The binder covered a largely helical surface of Stress-induced-phosphoprotein 1 from Strongyloidea, where leucine, methionine and valine side chains lay among several arginines and adjoined a C-terminal loop. The binder itself was a 76-residue miniprotein of four helices. Every structure and effect described here came from a computational prediction of the interface, not from measurement.

Target sequence: MTGENCIKRDPKFVKGYIRKGAVLTAMREWTKAKRAYEDALTIDPSNVEAIEGLRNCFCSNDEDPEKARERALEDPEVQAILRDLGMRLLLEQMSQDPGAVREHLQNPDIAAKLLKLREAGIIQMR

Starting binder sequence: SSEEERRARLRLASNPPFMMLRIAIAIVIAIQQGKDELAEELWDFMEEFFESVKRGDEEALKDQMRRLRRYLRLLN

Predicted complex (target, then binder):
Amino acid sequence: MTGENCIKRDPKFVKGYIRKGAVLTAMREWTKAKRAYEDALTIDPSNVEAIEGLRNCFCSNDEDPEKARERALEDPEVQAILRDLGMRLLLEQMSQDPGAVREHLQNPDIAAKLLKLREAGIIQMR
Amino acid sequence: SSEEERRARLRLASNPPFMMLRIAIAIVIAIQQGKDELAEELWDFMEEFFESVKRGDEEALKDQMRRLRRYLRLLN
Repeated sequence: MTGENCIKRDPKFVKGYIRKGAVLTAMREWTKAKRAYEDALTIDPSNVEAIEGLRNCFCSNDEDPEKARERALEDPEVQAILRDLGMRLLLEQMSQDPGAVREHLQNPDIAAKLLKLREAGIIQMR
Repeated sequence: SSEEERRARLRLASNPPFMMLRIAIAIVIAIQQGKDELAEELWDFMEEFFESVKRGDEEALKDQMRRLRRYLRLLN
């Protein structure tokens, strides 16, 4: 018996993920809530609470995209990234010299900050 | 929705620096996925988009917005 199999079948871990999803939903962390409910469904694919929780996150996420962006822009982590001097320089050079942007994107710090902006929900993948 | 919300949505969706930011993020993701040819396509796309903004080519910009959506789905 492996630890992975034991964990995947343990009802306590399913309830843990559902509670995590519910807390994140109350905090309006829709993307993180969705991930928690999906983790619960990996263990118990027919769990009614996880299915309903995921559906609620999906319906909330499908509302006005503009409001979703406004909420992401209020995130203090996103605001700190956008105030960052390196990010401000990148944004200025984007409007003047796209070739300079290529040089900036090779900087791992800039790349990591851009990925955090995506993680915060500013870019939509569908 | 209010007219003010509609106007804000249109400005944000067509804001060239915001579109450039989305393209830059797509490039970073493509590189992380090891998709070097797609990353080069996205670099060429970024320059194409910038040129279209500079000359005010509204029809090209509409096409490029549709193409960007397709790129984002490929990176999914």

Binder helix 2 lay across target Leu91, Met94, Leu105 and Leu114, while helix 3 covered the target from Ser95 to Leu105. Each mutant was compared with the baseline, meaning the best design up to that point, initially the starting sequence. All substitutions were in the binder.

The first mutant was R22Q/F50Y/R69K/L72E. Binder Arg22 had rested on target Ile123 near the like-charged target Arg69, Phe50 on target Ser95, Gln96 and Pro98, and Leu72 on target Met125; the binder's own Arg69 had grazed target Arg126. The combination was predicted to be deleterious. Tyr50 kept its partners and added a hydrogen bond to the target Gln96 backbone, but Gln22 made only glancing contacts, Lys69 had no steady partner, and Glu72 moved to target Ile123. Poorer packing on the target's loop may have outweighed the new bond.

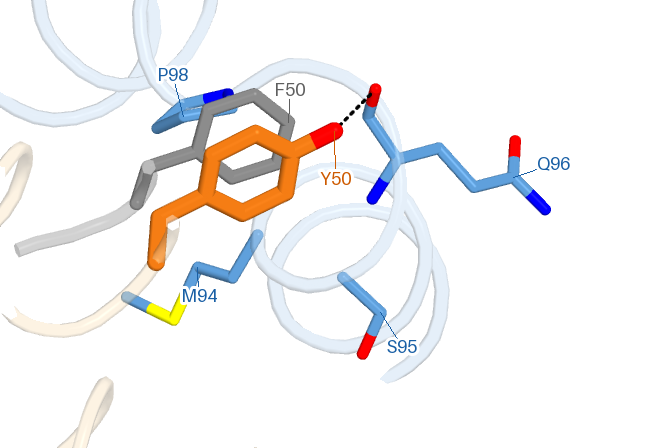
F50Y is shown with the old side chain in gray, the new one in orange, and target Met94, Ser95, Gln96 and Pro98 in blue. The close-ups each come from a single predicted structure, whose polar contacts are dashed; the text follows the consensus of the predictions, so the two can differ.

F18Q/L21F/V28M/L72V altered Phe18, which had contacted target Arg69; Leu21, on target Leu91 and Met94; Val28, on target Ala111 and Leu115; and Leu72, on target Met125. It was computed to be strongly unfavorable, and the binder could not be placed reliably. Crowding by Phe21 was one possible cause among several.

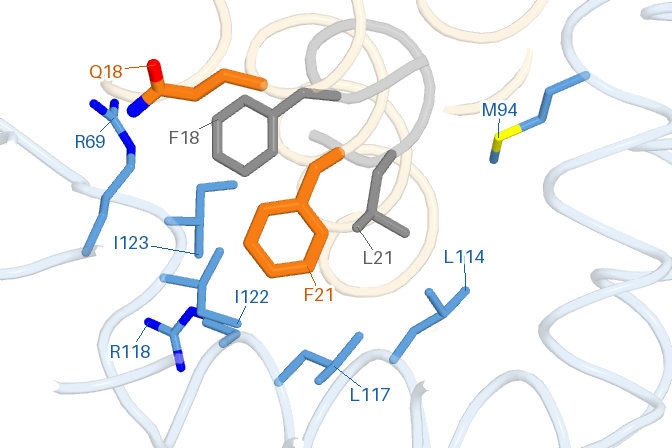
L21F and F18Q are overlaid on the baseline pose near target Arg69, Met94, Leu114 and Ile123.

In A24R/E47Q, the original Ala24 had sat against target Leu105, and Glu47 had brushed target Pro98. The pair was predicted to be highly deleterious. No dependable complex emerged, perhaps because a long, charged arginine fitted poorly where a methyl group had met a leucine.

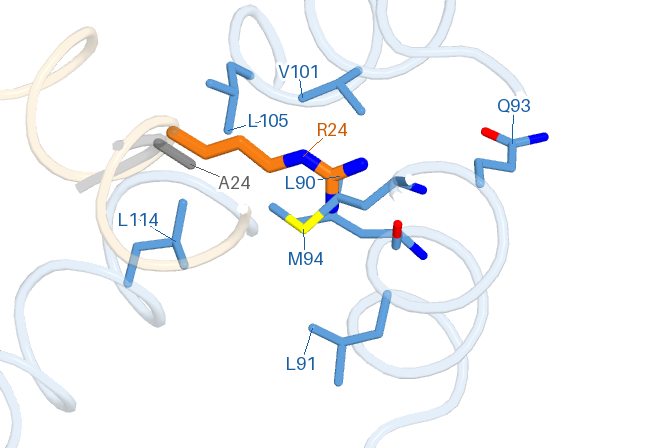
A24R is overlaid on the baseline pose among target Leu91, Met94, Val101 and Leu105.

E5D/I27F/V28A/R69E changed Ile27, which had touched target Leu105, and Val28, beside target Ala111 and Leu115. Binder Glu5 had lacked a steady partner, and binder Arg69 had just reached target Arg126. The computed effect was strongly unfavorable. The pose was uncertain, although enlarging one helix 2 side chain while shrinking its neighbor could have spoiled the fit.

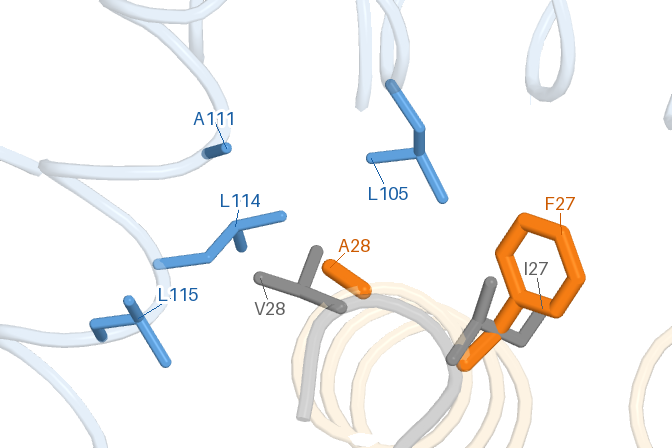
V28A and I27F appear on the baseline pose with target Leu105, Ala111, Leu114 and Leu115.

R9S/I27T replaced Arg9, which had lain against target Glu66, and Ile27, against target Leu105. This mutant was predicted to be neutral and was not retained. Neither new residue held a steady contact, and binder Trp43 lost target Val101, suggesting that these interactions were dispensable.

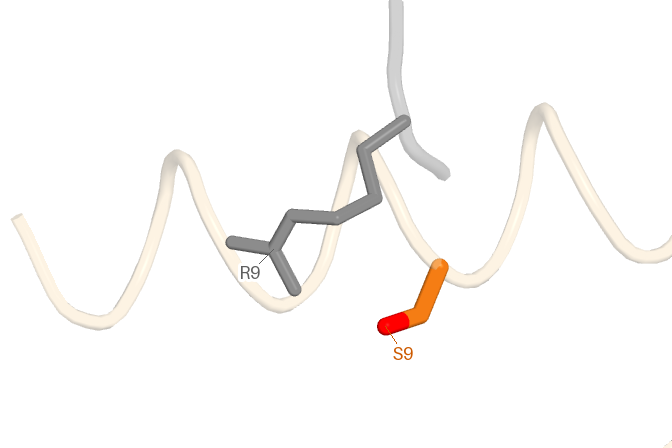
R9S is shown with the old binder laid onto the new pose and no target residue close enough to draw.

R9N/M20W again changed Arg9, the partner of target Glu66, along with Met20, which had met target Met94. It was computed to be unfavorable. The binder shifted: Trp20 had no stable contact, Asn9 skimmed target Gln79, Leu82 and Arg83, and binder Phe18 gained target Ile123. Since losing Arg9 had been tolerated before, the bulky tryptophan was the likelier cause.

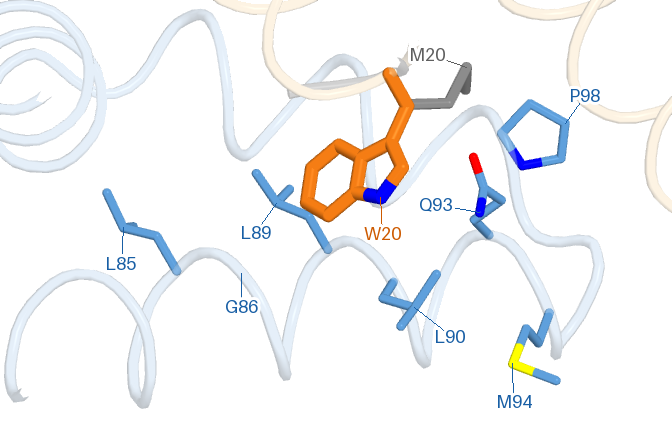
M20W is shown with target Leu89, Leu90, Gln93, Met94 and Pro98.

Of the residues changed in E5M/L12E/L72F/R73N, Leu12 had contacted target Arg69 and Leu72 target Met125, whereas Glu5 and Arg73 had no consistent partners. The predicted effect was neutral, and the baseline stood. Phe72 kept target Met125, Glu12 made only faint contacts, and binder Met46 and Arg69 gained target Pro98 and Arg126, respectively. Position 72 apparently accepted another large hydrophobic residue.

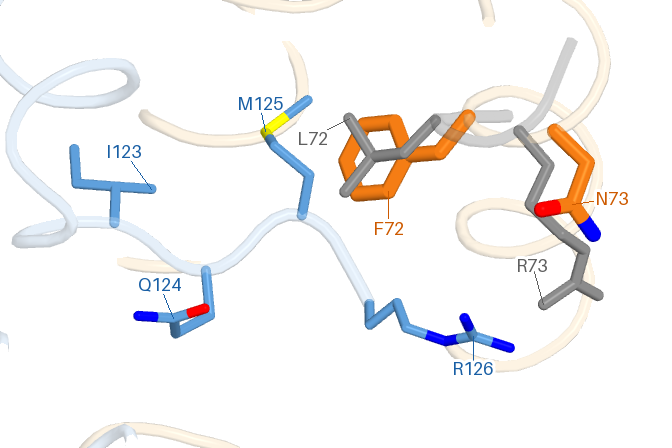
L72F and R73N are shown beside the target loop from Ile123 to Arg126.

R9V/I27W/E40W/L72T involved Glu40, which had formed a salt bridge with target Arg102, and Arg9, Ile27 and Leu72, which had touched target Glu66, Leu105 and Met125, respectively. It was predicted to be severely deleterious and gave no trustworthy pose. Removal of the salt bridge and added bulk at position 27 were plausible but inseparable causes.

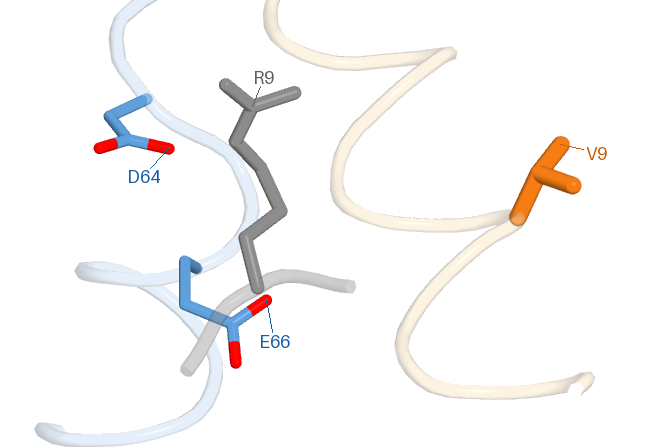
R9V is overlaid on the baseline pose near target Asp64 and Glu66.

In E5R/L21R/E47D/L75F, only Leu21 had been firmly engaged, with target Leu91 and Met94; Glu47 had grazed target Pro98, and Glu5 and Leu75 had made no lasting contact. The set was computed to be highly unfavorable. The binder's placement became uncertain, probably because Arg21 brought charge into a hydrophobic patch.

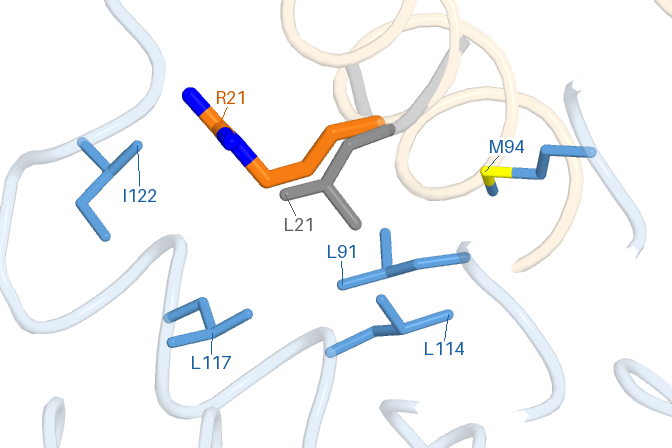
L21R appears on the baseline pose among target Leu91, Met94, Leu114 and Leu117.

R22E/L75A reversed the charge of Arg22, which had lain on target Ile123 near target Arg69, and shortened the unengaged Leu75. The prediction was deleterious. In a shifted pose, Glu22 still touched target Ile123 but formed no salt bridge, while binder Phe18 and Met46 gained target Ile123 and Pro98, respectively. These contacts did not explain the decline.

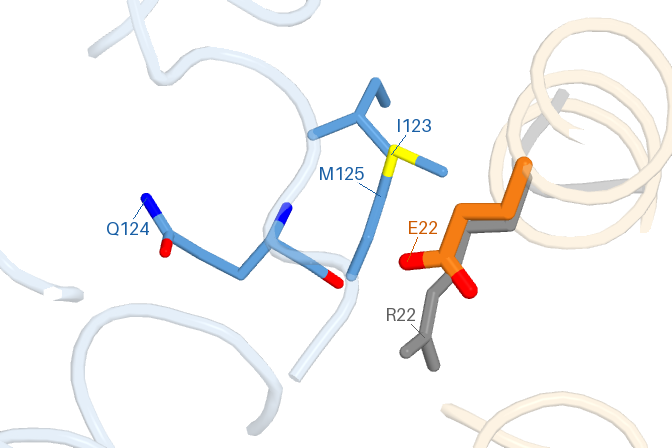
R22E is shown with target Ile123, Gln124 and Met125, the old binder laid onto the new pose.

A24Q/V28A enlarged Ala24, next to target Leu105, and trimmed Val28, next to target Ala111 and Leu115. The exchange was computed to be unfavorable. Gln24 contacted target Leu91 and Met94, hydrogen bonding to the backbone of the former, and Ala28 met target Leu114. The binder moved, however, so that its Met20 lost target Met94 and its Ile25 traded target Leu114 and Arg118 for Leu117. The new contacts seemingly did not compensate for displacing helix 2.

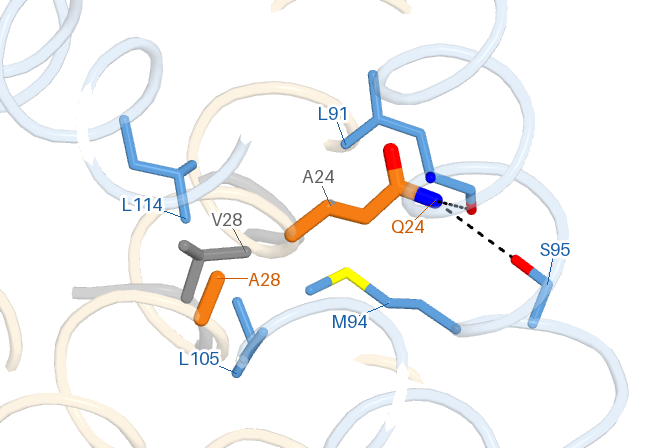
V28A and A24Q are shown with target Leu91, Met94, Leu105 and Leu114, the old binder laid onto the new pose.

R22K/I25V changed Arg22, on target Ile123 and near target Arg69, and Ile25, on target Leu114, Arg118 and Ile123. The pair was predicted to be beneficial, and this mutant became the baseline. Lys22 only skimmed the target loop and was no longer close to target Arg69, while Val25 kept the earlier partners and added target Met125. Reduced repulsion or a closer fit of the smaller valine could have helped, but neither substitution was tested alone.

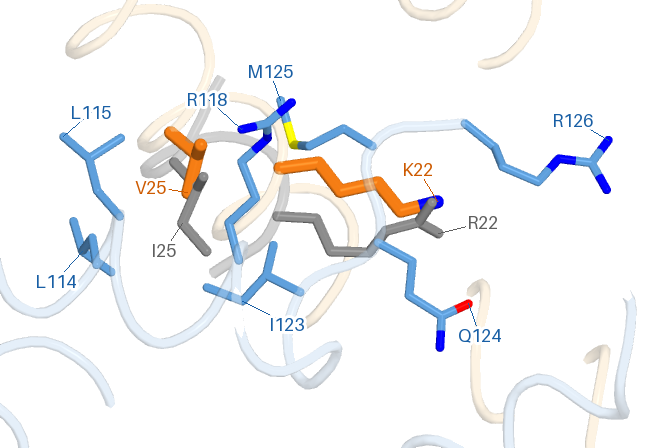
I25V and R22K are shown with target Leu114, Arg118, Ile123 and Met125.

R9K/F50L replaced Arg9, now without a steady partner, and Phe50, which in this baseline rested on target Gln96 and Pro98. The result was computed to be unfavorable. Leu50 kept only target Pro98, and binder Met20 and Ile29 lost target Pro98 and Leu115, respectively. A branched side chain may have covered this site less well than a flat ring.

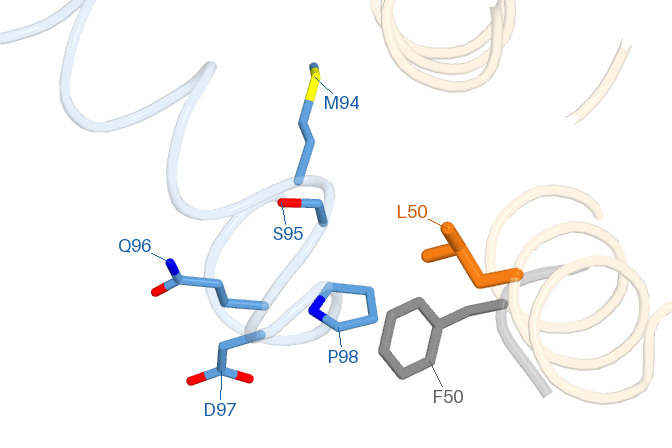
F50L is shown beside the target segment from Met94 to Pro98.

In V28I/W43F, Val28 had contacted target Ala111 and Leu115, and Trp43 target Val101, Arg102 and Leu105. Computed to be favorable, both substitutions were carried forward. Ile28 additionally reached target Leu105 and Leu114, while Phe43 retained target Arg102 and Leu105. Fuller packing at position 28 was a reasonable explanation, though Phe43 may have contributed. Binder Met20 and Ile29 lost the same contacts as in the preceding mutant, so those probably mattered little.

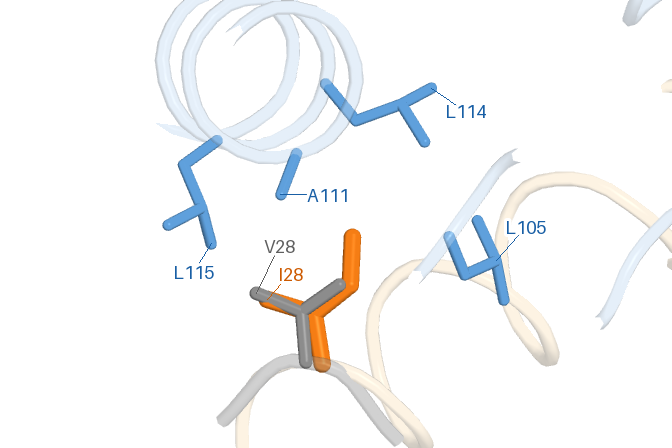
V28I is shown among target Leu105, Ala111, Leu114 and Leu115.

R9D/M20W/L21K/V25E altered the unengaged Arg9 together with Met20, on target Met94; Leu21, on target Leu91, Met94 and Ile123; and Val25, on target Leu114, Arg118, Ile123 and Met125. It was predicted to be strongly deleterious, with no reliable docking arrangement. The cost of burying charges at positions 21 and 25 was the likely reason.

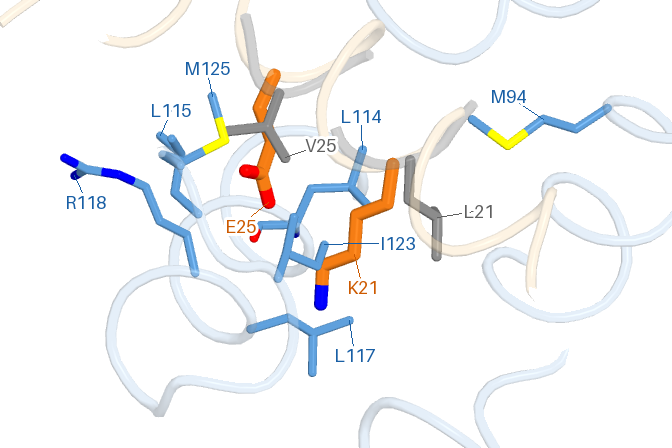
L21K and V25E are overlaid on the baseline pose with target Met94, Leu114, Arg118 and Ile123.

L21H/Q32R/F43T/F50I changed Leu21, in that same patch; Gln32, lightly touching target Leu115; Phe43, on target Arg102 and Leu105; and Phe50, on target Ser95, Gln96 and Pro98. The computed effect was highly unfavorable. The complex could not be modelled with confidence, plausibly because polar residues at positions 21 and 43 weakened hydrophobic packing on both central helices.

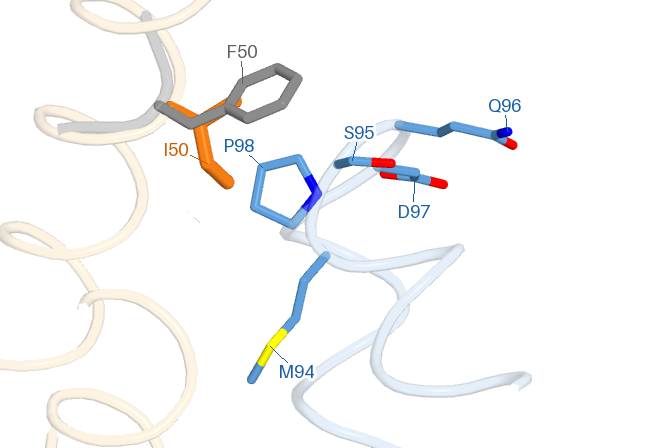
F50I appears on the baseline pose beside target Met94 through Pro98.

In S14A/F18M/A26M/F50H, Ser14 had lacked a steady contact, Phe18 and Ala26 had grazed target Ile122 and Met125, respectively, and Phe50 had covered target Ser95, Gln96 and Pro98. This mutant was predicted to be beneficial and was retained. Met18 settled against target Arg69 and Ile123, and Met26 against target Met125. His50 kept target Pro98 and hydrogen bonded to the target Ser95 backbone, while Ala14 remained unengaged. The flexible methionines and the polar ring may each have improved the fit.

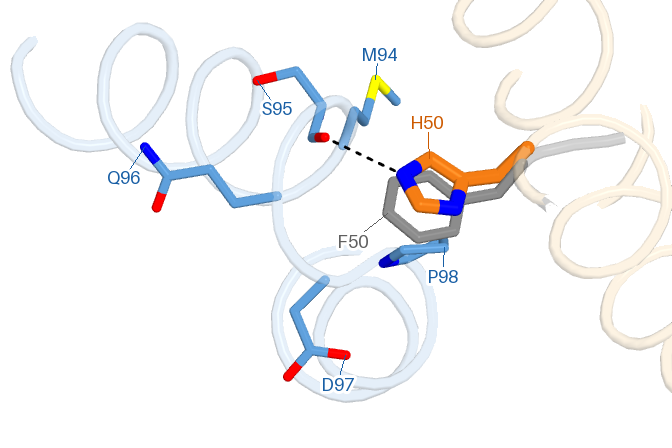
F50H is shown with target Met94, Ser95, Gln96, Asp97 and Pro98.

This design, carrying S14A/F18M/R22K/I25V/A26M/V28I/W43F/F50H, was the best overall. It was computed to be far more favorable than the start, and its interface was predicted with confidence.

Final binder sequence: SSEEERRARLRLAANPPMMMLKIAVMIIIAIQQGKDELAEELFDFMEEFHESVKRGDEEALKDQMRRLRRYLRLLN

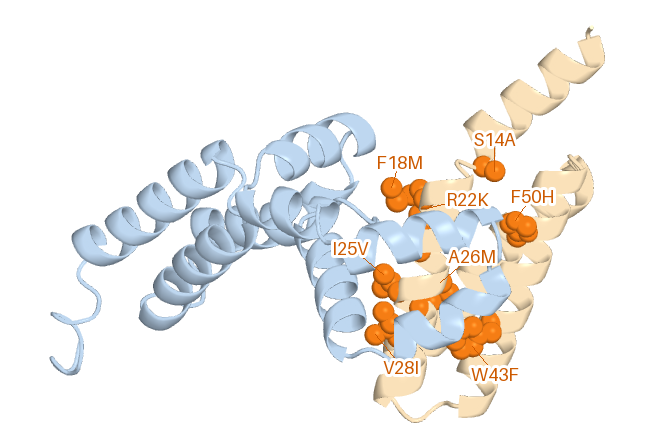
The final complex is shown with the target in pale blue, the binder in pale orange, and side chains that differ from the start as orange spheres.

Because substitutions always came in groups, preferences at single positions remained inferences. The predictions favored an aliphatic face on binder helix 2, with Met20 and Leu21 at target Met94, a small Ala24 at target Leu105, and Val25 and Ile28 around target Leu114. Against the target loop they favored methionines at binder positions 18 and 26, lysine at 22 and a large hydrophobic residue at 72. On helix 3 they favored Glu40 paired with target Arg102, Phe43 against target Arg102 and Leu105, and a ring at position 50 over target Pro98, histidine in the best design. They disfavored designs with charge at positions 21, 24 or 25, larger aromatic residues at 20, 21 or 27, alanine at 28, or an aliphatic residue at 50.